The target is a DUF4136 domain-containing protein from Bacteroidota.

Target sequence: MIKHFNHLLLVLSTLFIVACGDLGTEKNYNGTQLFYTSDITDAEADKVGEYLVSSGFADGQEKTVQLAKTGGTYEFKMVVKKGLEQDQEYATLFKNFAAEMSRDVFGGAQVDLHACDENLETLRVFPMAME

Starting minibinder sequence: EEEEGEEERRERRRRRRRERRQWTQQLIFFAKRALKKEGIDEELRKAIEKLIERIEKDEDDDEAVSRLLRLVPQ

A model of the two together, with the target as the first chain:
Amino acid sequence: MIKHFNHLLLVLSTLFIVACGDLGTEKNYNGTQLFYTSDITDAEADKVGEYLVSSGFADGQEKTVQLAKTGGTYEFKMVVKKGLEQDQEYATLFKNFAAEMSRDVFGGAQVDLHACDENLETLRVFPMAME
Amino acid sequence: EEEEGEEERRERRRRRRRERRQWTQQLIFFAKRALKKEGIDEELRKAIEKLIERIEKDEDDDEAVSRLLRLVPQ
């Protein structure tokens, strides 16, 4: 029936609009899916995406991360193996990674690394290392 | 509601597999950063390199992943 064919085209348009709503806008950088919230500009997202490529994080293997901002603090959210959010040796590693992003991407602005579950829900926050 | 179907159980298993794969690849990223540390012990460097190679050949090599997990923050 011709009406059902037209509804298929409308569904495709609707899916595009819905895909922008839950985790924010999506871009892909060499296999890493970067979502970013409305407080993040496209330029900021591009800087993070390029950093993820140049650092080797975005290496062709599928990964998902989210970038958000609260006040002047950038929040980089990544999935961790459950339990590592409580591991002190990995805490140092996470804080140092956040400090690198602050220096190399955000001009020294505060970066918090969020260790997340598979739904990108925060398990623990690691503010960047200060020294 | 508690009678979730077989498809929902399969989807939960698929999500767990995707999470494990993603973390394994993120672990390799942090391992490669550890290899760049100035003054890294040569035996530690060789051990990390060998474990990365094993995992790149078989992402389900749980022994290699477990061993690498302990070595990376050292």

All structures and binding effects described here come from computation rather than experiment.

## Candidate 1: F29I/F30I

If F29I/F30I is made in the binder, binding is predicted to be far poorer. In the starting design, which is the first incumbent, F29 lies against target S55, G56, F57 and F97, while F30 nestles among target M78, L93, F94 and F97. With isoleucines at these helix 1 positions, no reliable pose emerges. The shorter, branched side chains probably cannot replace the broad rings, although neither swap is tested alone.

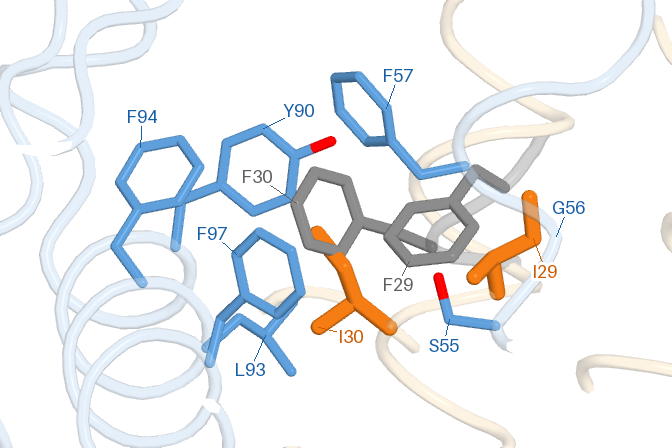
F29I/F30I near target F57, F94 and F97, with old side chains in gray, new ones in orange and target residues in blue. Only one of the repeated predictions is pictured each time, with dashes for its possible hydrogen bonds; the discussion ignores those that don't recur across predictions.

## Candidate 2: L27W/F29W/L69A/P73M

For L27W/F29W/L69A/P73M, the predicted direction of binding is sharply downward. In the incumbent, L69 on helix 3 rests against target K81, L84 and Y90, loop residue P73 meets target E89 and Y90, and L27 grazes that same tyrosine. The candidate cannot be placed with confidence. Disturbed packing around target Y90 is a plausible cause, but no single swap can be blamed.

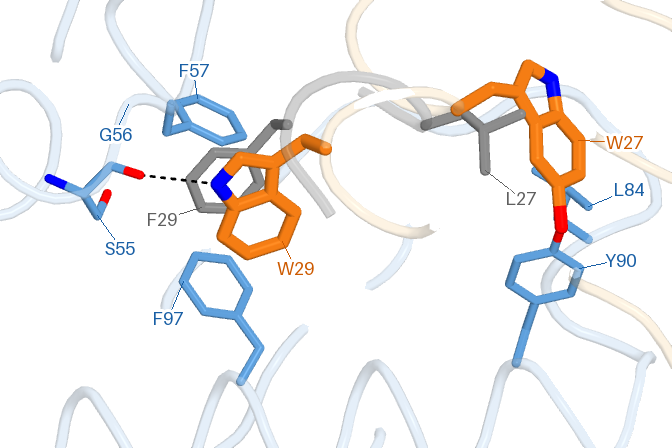
F29W and L27W with target F57, L84, Y90 and F97.

## Candidate 3: E19R/P73L

The E19R/P73L variant is predicted to be a much weaker binder than the incumbent. E19R removes a negative charge near target E118, and the arginine hydrogen-bonds to that residue's backbone while touching target V79 and L120. However, binder L73 trades target Y90 for L93, binder L69 loses its backbone hydrogen bond to Y90, and binder F30 leaves target M78. These losses may outweigh the gains.

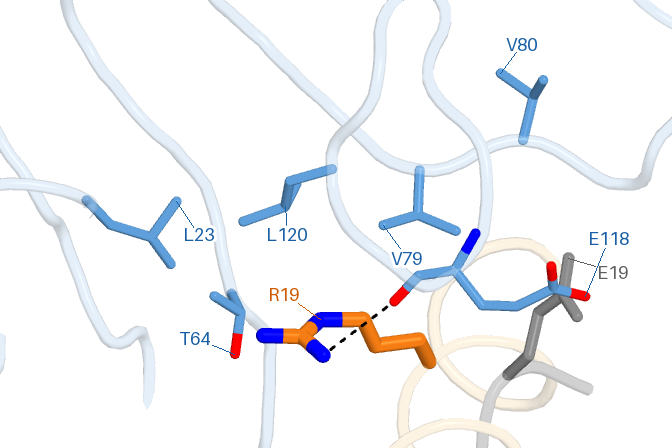
E19R beside target V79, E118 and L120.

## Candidate 4: Q22R/Q25R

With Q22R/Q25R, binding is expected to be poorer. Binder Q22 contacts target K63 and V79 and hydrogen-bonds to the backbone of target T64, whereas R22 forms a salt bridge with target E118. Binder Q25 leans on target Q61, but R25 only brushes it and nearby D59. The pose shifts, separating binder W23 from target L84 and binder Q26 from target F57. The new contacts apparently do not repay the lost fit.

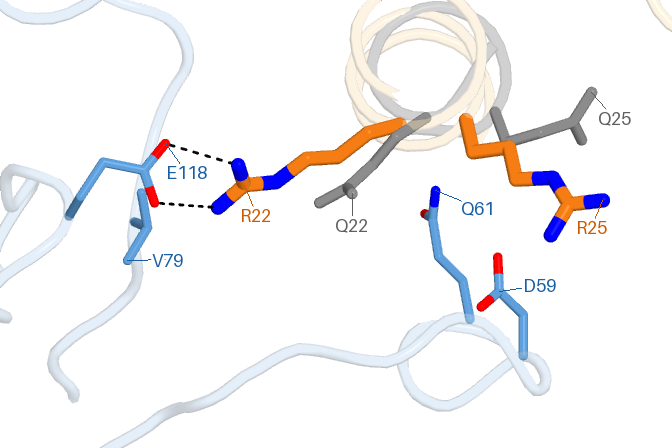
Q22R/Q25R near target D59, Q61, V79 and E118, with the old binder laid onto the new pose.

## Candidate 5: Q22L/E59D

Q22L/E59D sends predicted binding steeply downward. Leucine keeps the contacts with target K63 and V79, but its side chain cannot hydrogen-bond to target T64. Binder W23, Q26 and L69 also lose packing. Binder E59 only skims target Q61, so although D59 lacks even that contact, the missing amide at position 22 seems the likelier cause.

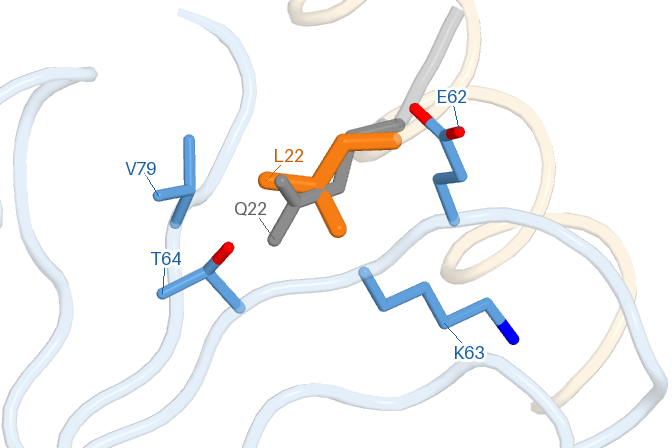
Q22L among target E62, K63, T64 and V79.

## Candidate 6: F29W/L69E

The F29W/L69E variant is modelled as a stronger binder and becomes the incumbent. Binder W29 retains packing against target G56, F57 and F97 and adds a hydrogen bond to the backbone of target S55, which a phenylalanine ring cannot donate. Binder E69 gains a salt bridge with target K81 and keeps the backbone hydrogen bond to target Y90. Either swap, or both, may supply the gain. The presence of F29W here suggests that candidate 2 suffers from the swaps accompanying it.

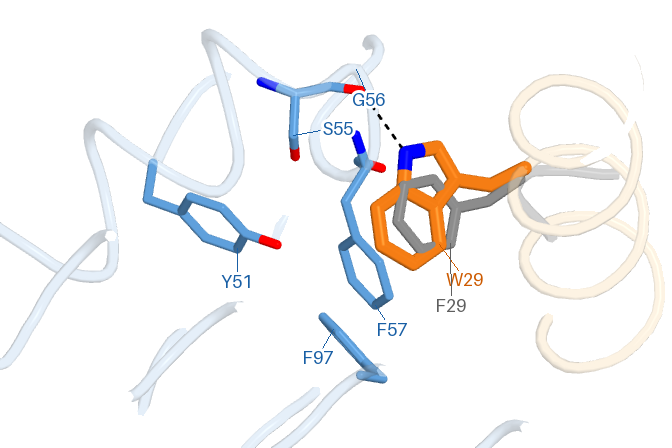
F29W beside target S55, G56, F57 and F97.

## Candidate 7: Q22Y/R33N/E69S/P73I

If Q22Y/R33N/E69S/P73I is introduced, binding is expected to be far poorer. The swaps remove the binder side chains that form salt bridges with target E100 and K81, the amide that bonds to target T64, and the proline beside target Y90. No dependable pose results, so their separate costs are unknown.

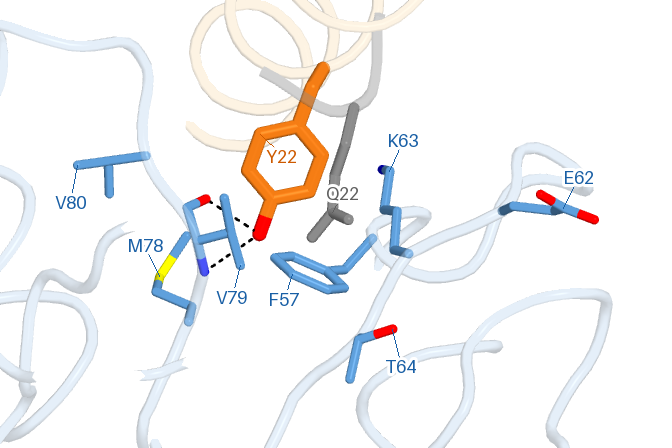
Q22Y near target K63, T64 and V79.

## Candidate 8: Q26W/W29Y

For Q26W/W29Y, computed binding moves sharply downward. Binder Q26 touches target F57 and K63 and hydrogen-bonds to the backbone of target V79. W26 reaches a hydrophobic cluster of target F57, F76, M78 and F97 but gives up that bond. Binder Y29 still hydrogen-bonds to target S55, though it loses target G56. Extra hydrophobic contact may be poor compensation for depriving a backbone group of its partner.

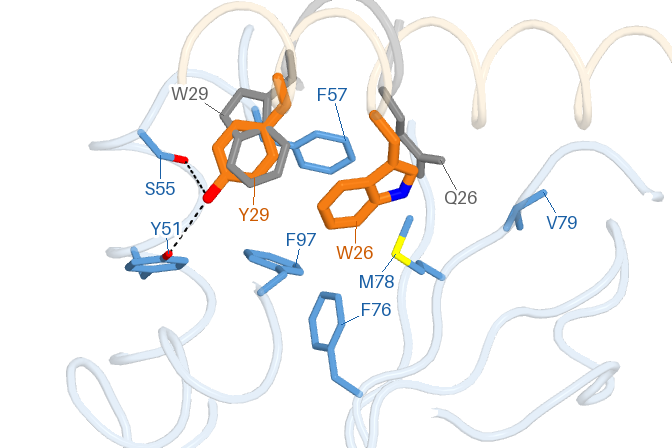
Q26W/W29Y with target S55, F57, F76, M78, V79 and F97.

## Candidate 9: F30L/R33H

The F30L/R33H variant is predicted to bind much more weakly than the incumbent. Of the target pocket formed by M78, L93, F94 and F97, binder L30 reaches only L93. Binder H33 replaces the salt bridge to target E100 with a hydrogen bond. Both may matter, but the underfilled pocket suggests that hydrophobicity without sufficient size is inadequate at position 30.

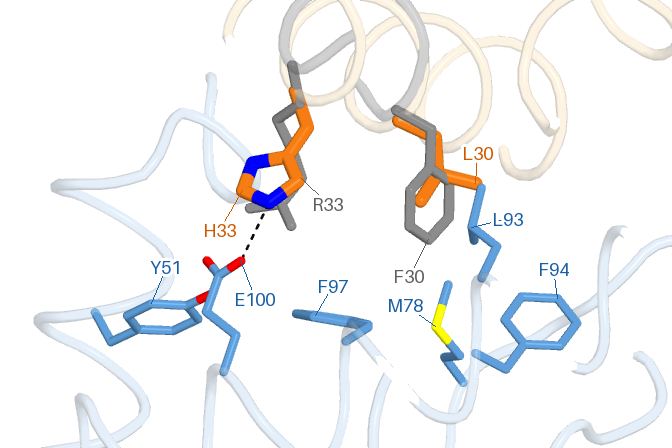
F30L/R33H with target M78, L93, F94, F97 and E100.

## Candidate 10: R16E/E19G/K32R/R33Q

With R16E/E19G/K32R/R33Q, binding is predicted to be better, and all four swaps pass into the new incumbent. E19G removes an acidic side chain near target E118, which might ease repulsion, yet R16E places another there. Binder position 32 has no steady contact before or after, and Q33 gives up the salt bridge to target E100 for a light touch on target S55. The contacts do not readily explain the gain, but that salt bridge is evidently dispensable here.

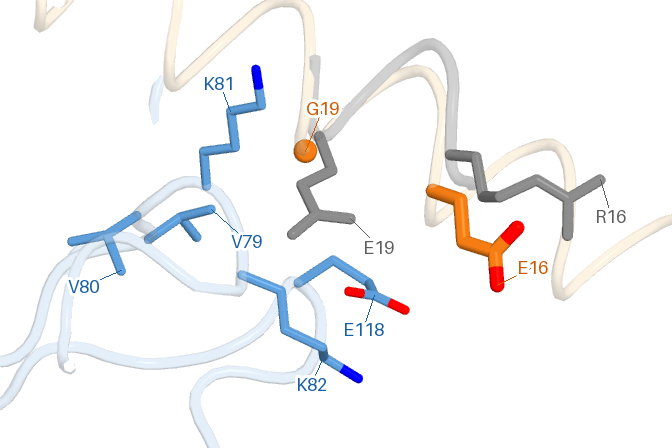
E19G and R16E near target V79, K81 and E118.

## Candidate 11: Q25H/Q26T/E38P/S66D

Q25H/Q26T/E38P/S66D moves predicted binding in no clear direction, so the incumbent stays. Binder T26 keeps target F57 but loses target K63 and the bond to the V79 backbone. Meanwhile, binder H25 reaches K63 and hydrogen-bonds to the backbone of target E62, and binder D66 and R18 form salt bridges with target K81 and E62, respectively. Binder position 38 makes no lasting contact. Gains and losses plausibly cancel.

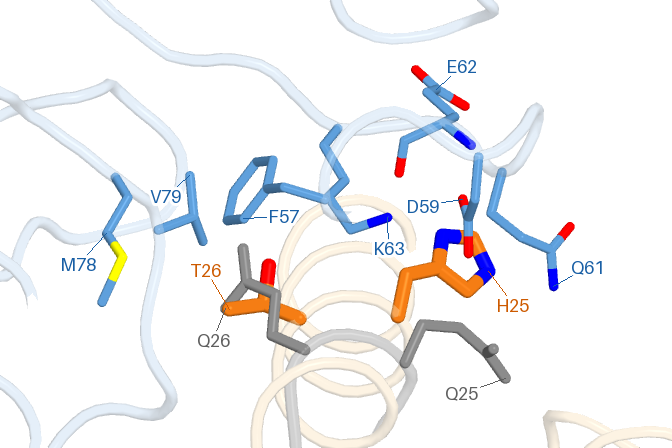
Q26T and Q25H with target F57, Q61, E62, K63 and V79.

## Candidate 12: F30Y/E69R

The F30Y/E69R variant is computed to be a far weaker binder than the incumbent. F30Y adds a hydroxyl to a ring that occupies a hydrophobic pocket, and E69R turns the partner of target K81 into a like charge. Either could be disruptive, but without a trustworthy pose both explanations remain inferences.

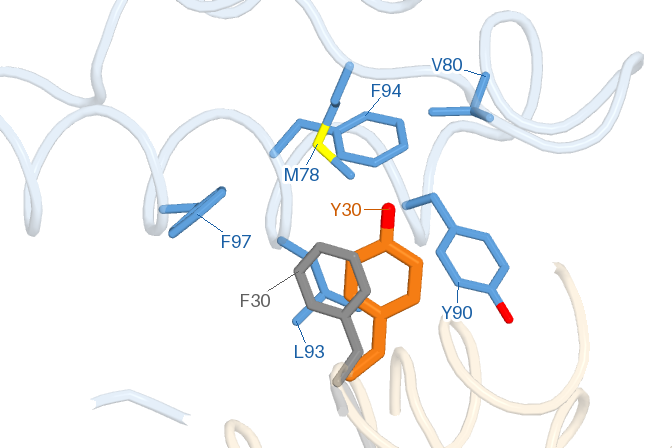
F30Y among target M78, L93, F94 and F97.

## Candidate 13: W23A/L27W

If W23A/L27W is made, binding is expected to be much poorer. The incumbent's W23 spreads across target V80, K81, L84, Y90 and F94, a surface that alanine is too small to cover. The candidate finds no convincing pose, suggesting that a tryptophan one helical turn away is no substitute.

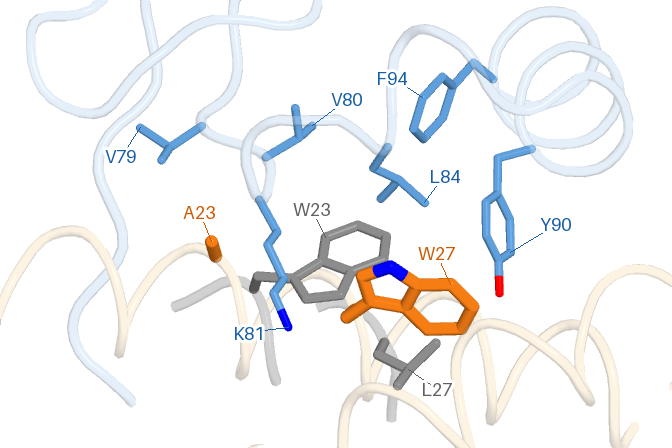
W23A/L27W with target V80, K81, L84, Y90 and F94.

## Candidate 14: E16D/Q22A/L27Q/E69D

For E16D/Q22A/L27Q/E69D, the predicted trend in binding is steeply downward. Q22A deletes the amide that bonds to target T64, and E69D shortens the acid reaching toward target K81. The other swaps alter binder residues with little direct contact. The first two are therefore the natural suspects, though the pose is too uncertain to confirm this.

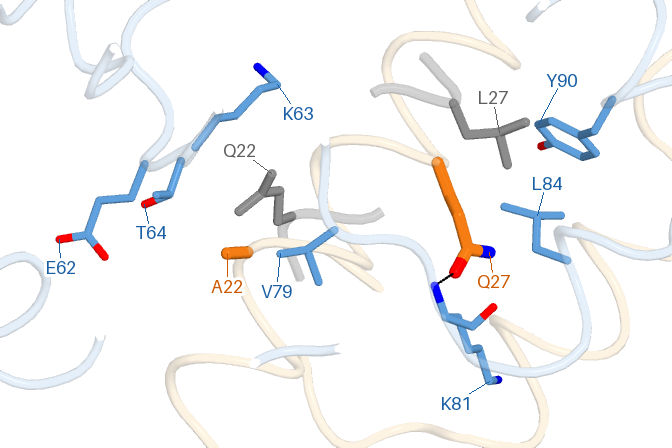
Q22A and L27Q near target K63, T64, V79 and Y90.

## Candidate 15: Q26K/E69R

The Q26K/E69R variant is predicted to be a much weaker binder than the incumbent. Binder Q26 and E69 sit beside target K63 and K81, respectively, so both swaps bring positive charge toward lysines. Repulsion, perhaps with loss of the bond to target V79, could explain why no well-defined complex appears.

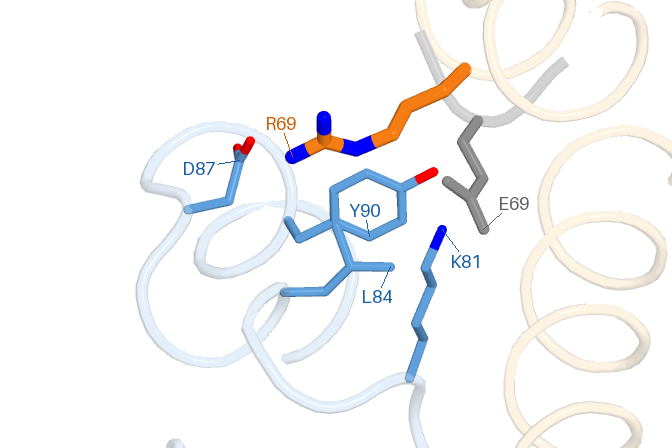
E69R near target K81, L84, D87 and Y90, with the variant laid onto the earlier design's pose.

## Candidate 16: E16R/Q25E/W29Y/F30G

With E16R/Q25E/W29Y/F30G, binding is expected to be far poorer. Glycine leaves nothing to fill the pocket around target F94 and may loosen the binder's helix, while W29Y removes the indole that bonds to target S55. The model offers no firm placement, and the effects of the charge changes near target E118 and Q61 cannot be separated out.

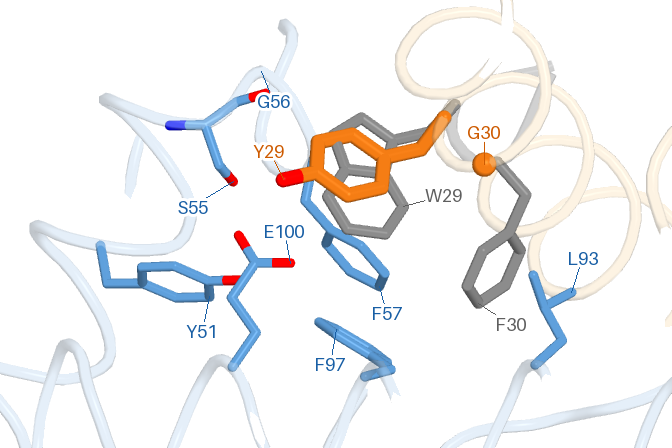
W29Y and F30G near target S55, F57, L93 and F97, with the variant laid onto the earlier design's pose.

## Candidate 17: W23M/P73I

W23M/P73I takes modelled binding sharply downward. Binder W23 and P73 both contact target Y90 in the incumbent, and without them the pose is unresolved. Flexible methionine probably cannot reproduce the flat face of tryptophan, and isoleucine lacks the backbone constraint of proline.

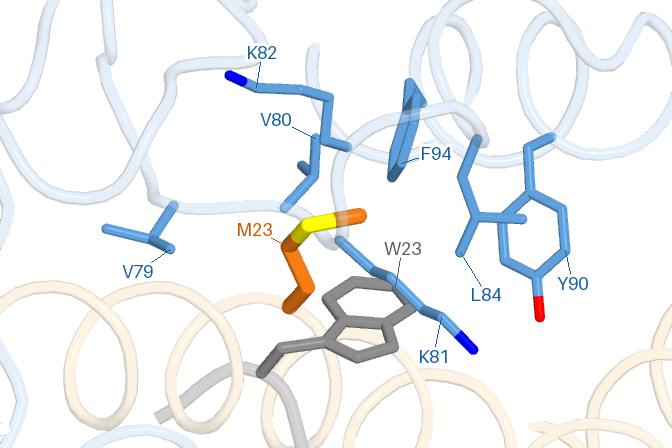
W23M near target V80, K81, L84, Y90 and F94, with the variant laid onto the earlier design's pose.

## Candidate 18: G19Y/Q22V

The G19Y/Q22V variant is predicted to bind more weakly than the incumbent. Where glycine makes scant contact, binder Y19 lies against target V79, D117 and E118 and hydrogen-bonds to the backbone of target V80 and K82. However, binder V22 loses the bond to target T64, and binder W23 slips from target F94. As in candidate 3, new contacts at position 19 seem insufficient to cover losses elsewhere.

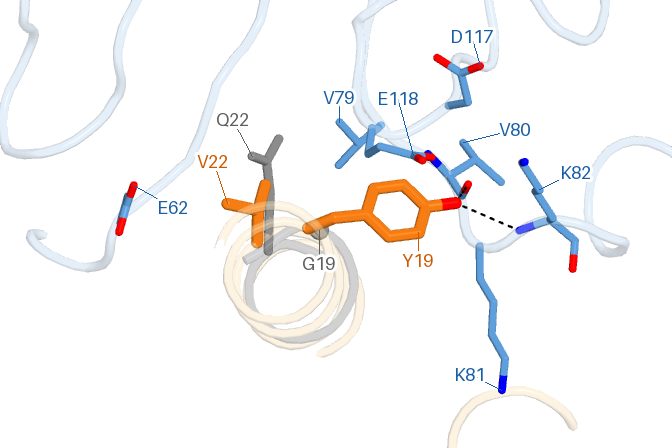
G19Y/Q22V with target V79, V80, K82, D117 and E118.

## The final design and what the target wants

Candidate 10 is the best design overall. It carries R16E/E19G/F29W/K32R/R33Q/L69E relative to the start, is predicted to bind far better, and has a confidently modelled interface.

Final sequence: EEEEGEEERRERRRRERRGRRQWTQQLIWFARQALKKEGIDEELRKAIEKLIERIEKDEDDDEAVSRLERLVPQ

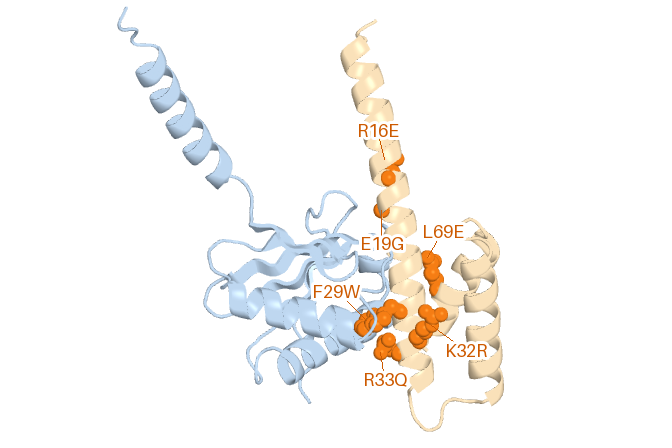
The final complex, with the target in pale blue, the binder in pale orange and side chains that differ from the start as orange spheres.

The predictions favor large aromatic side chains on binder helix 1: W23 against target L84 and Y90, W29 against target F57 and F97 with a hydrogen bond to S55, and F30 in the target's M78, L93, F94 and F97 pocket. Beside these, they favor binder glutamines Q22 and Q26, which bond to the target backbone at T64 and V79. Every candidate replacing Q22 fares worse, whereas threonine at 26 is tolerated alongside other new contacts. Toward the binder's C terminus, they favor E69 opposite target K81 and P73 against target E89 and Y90.

Because the swaps come in groups, these preferences are inferences. The predictions discourage shrinking the aromatic anchors, placing positive charge beside the target's lysines, and trading hydrogen bonds to the target backbone for hydrophobic bulk or peripheral contacts.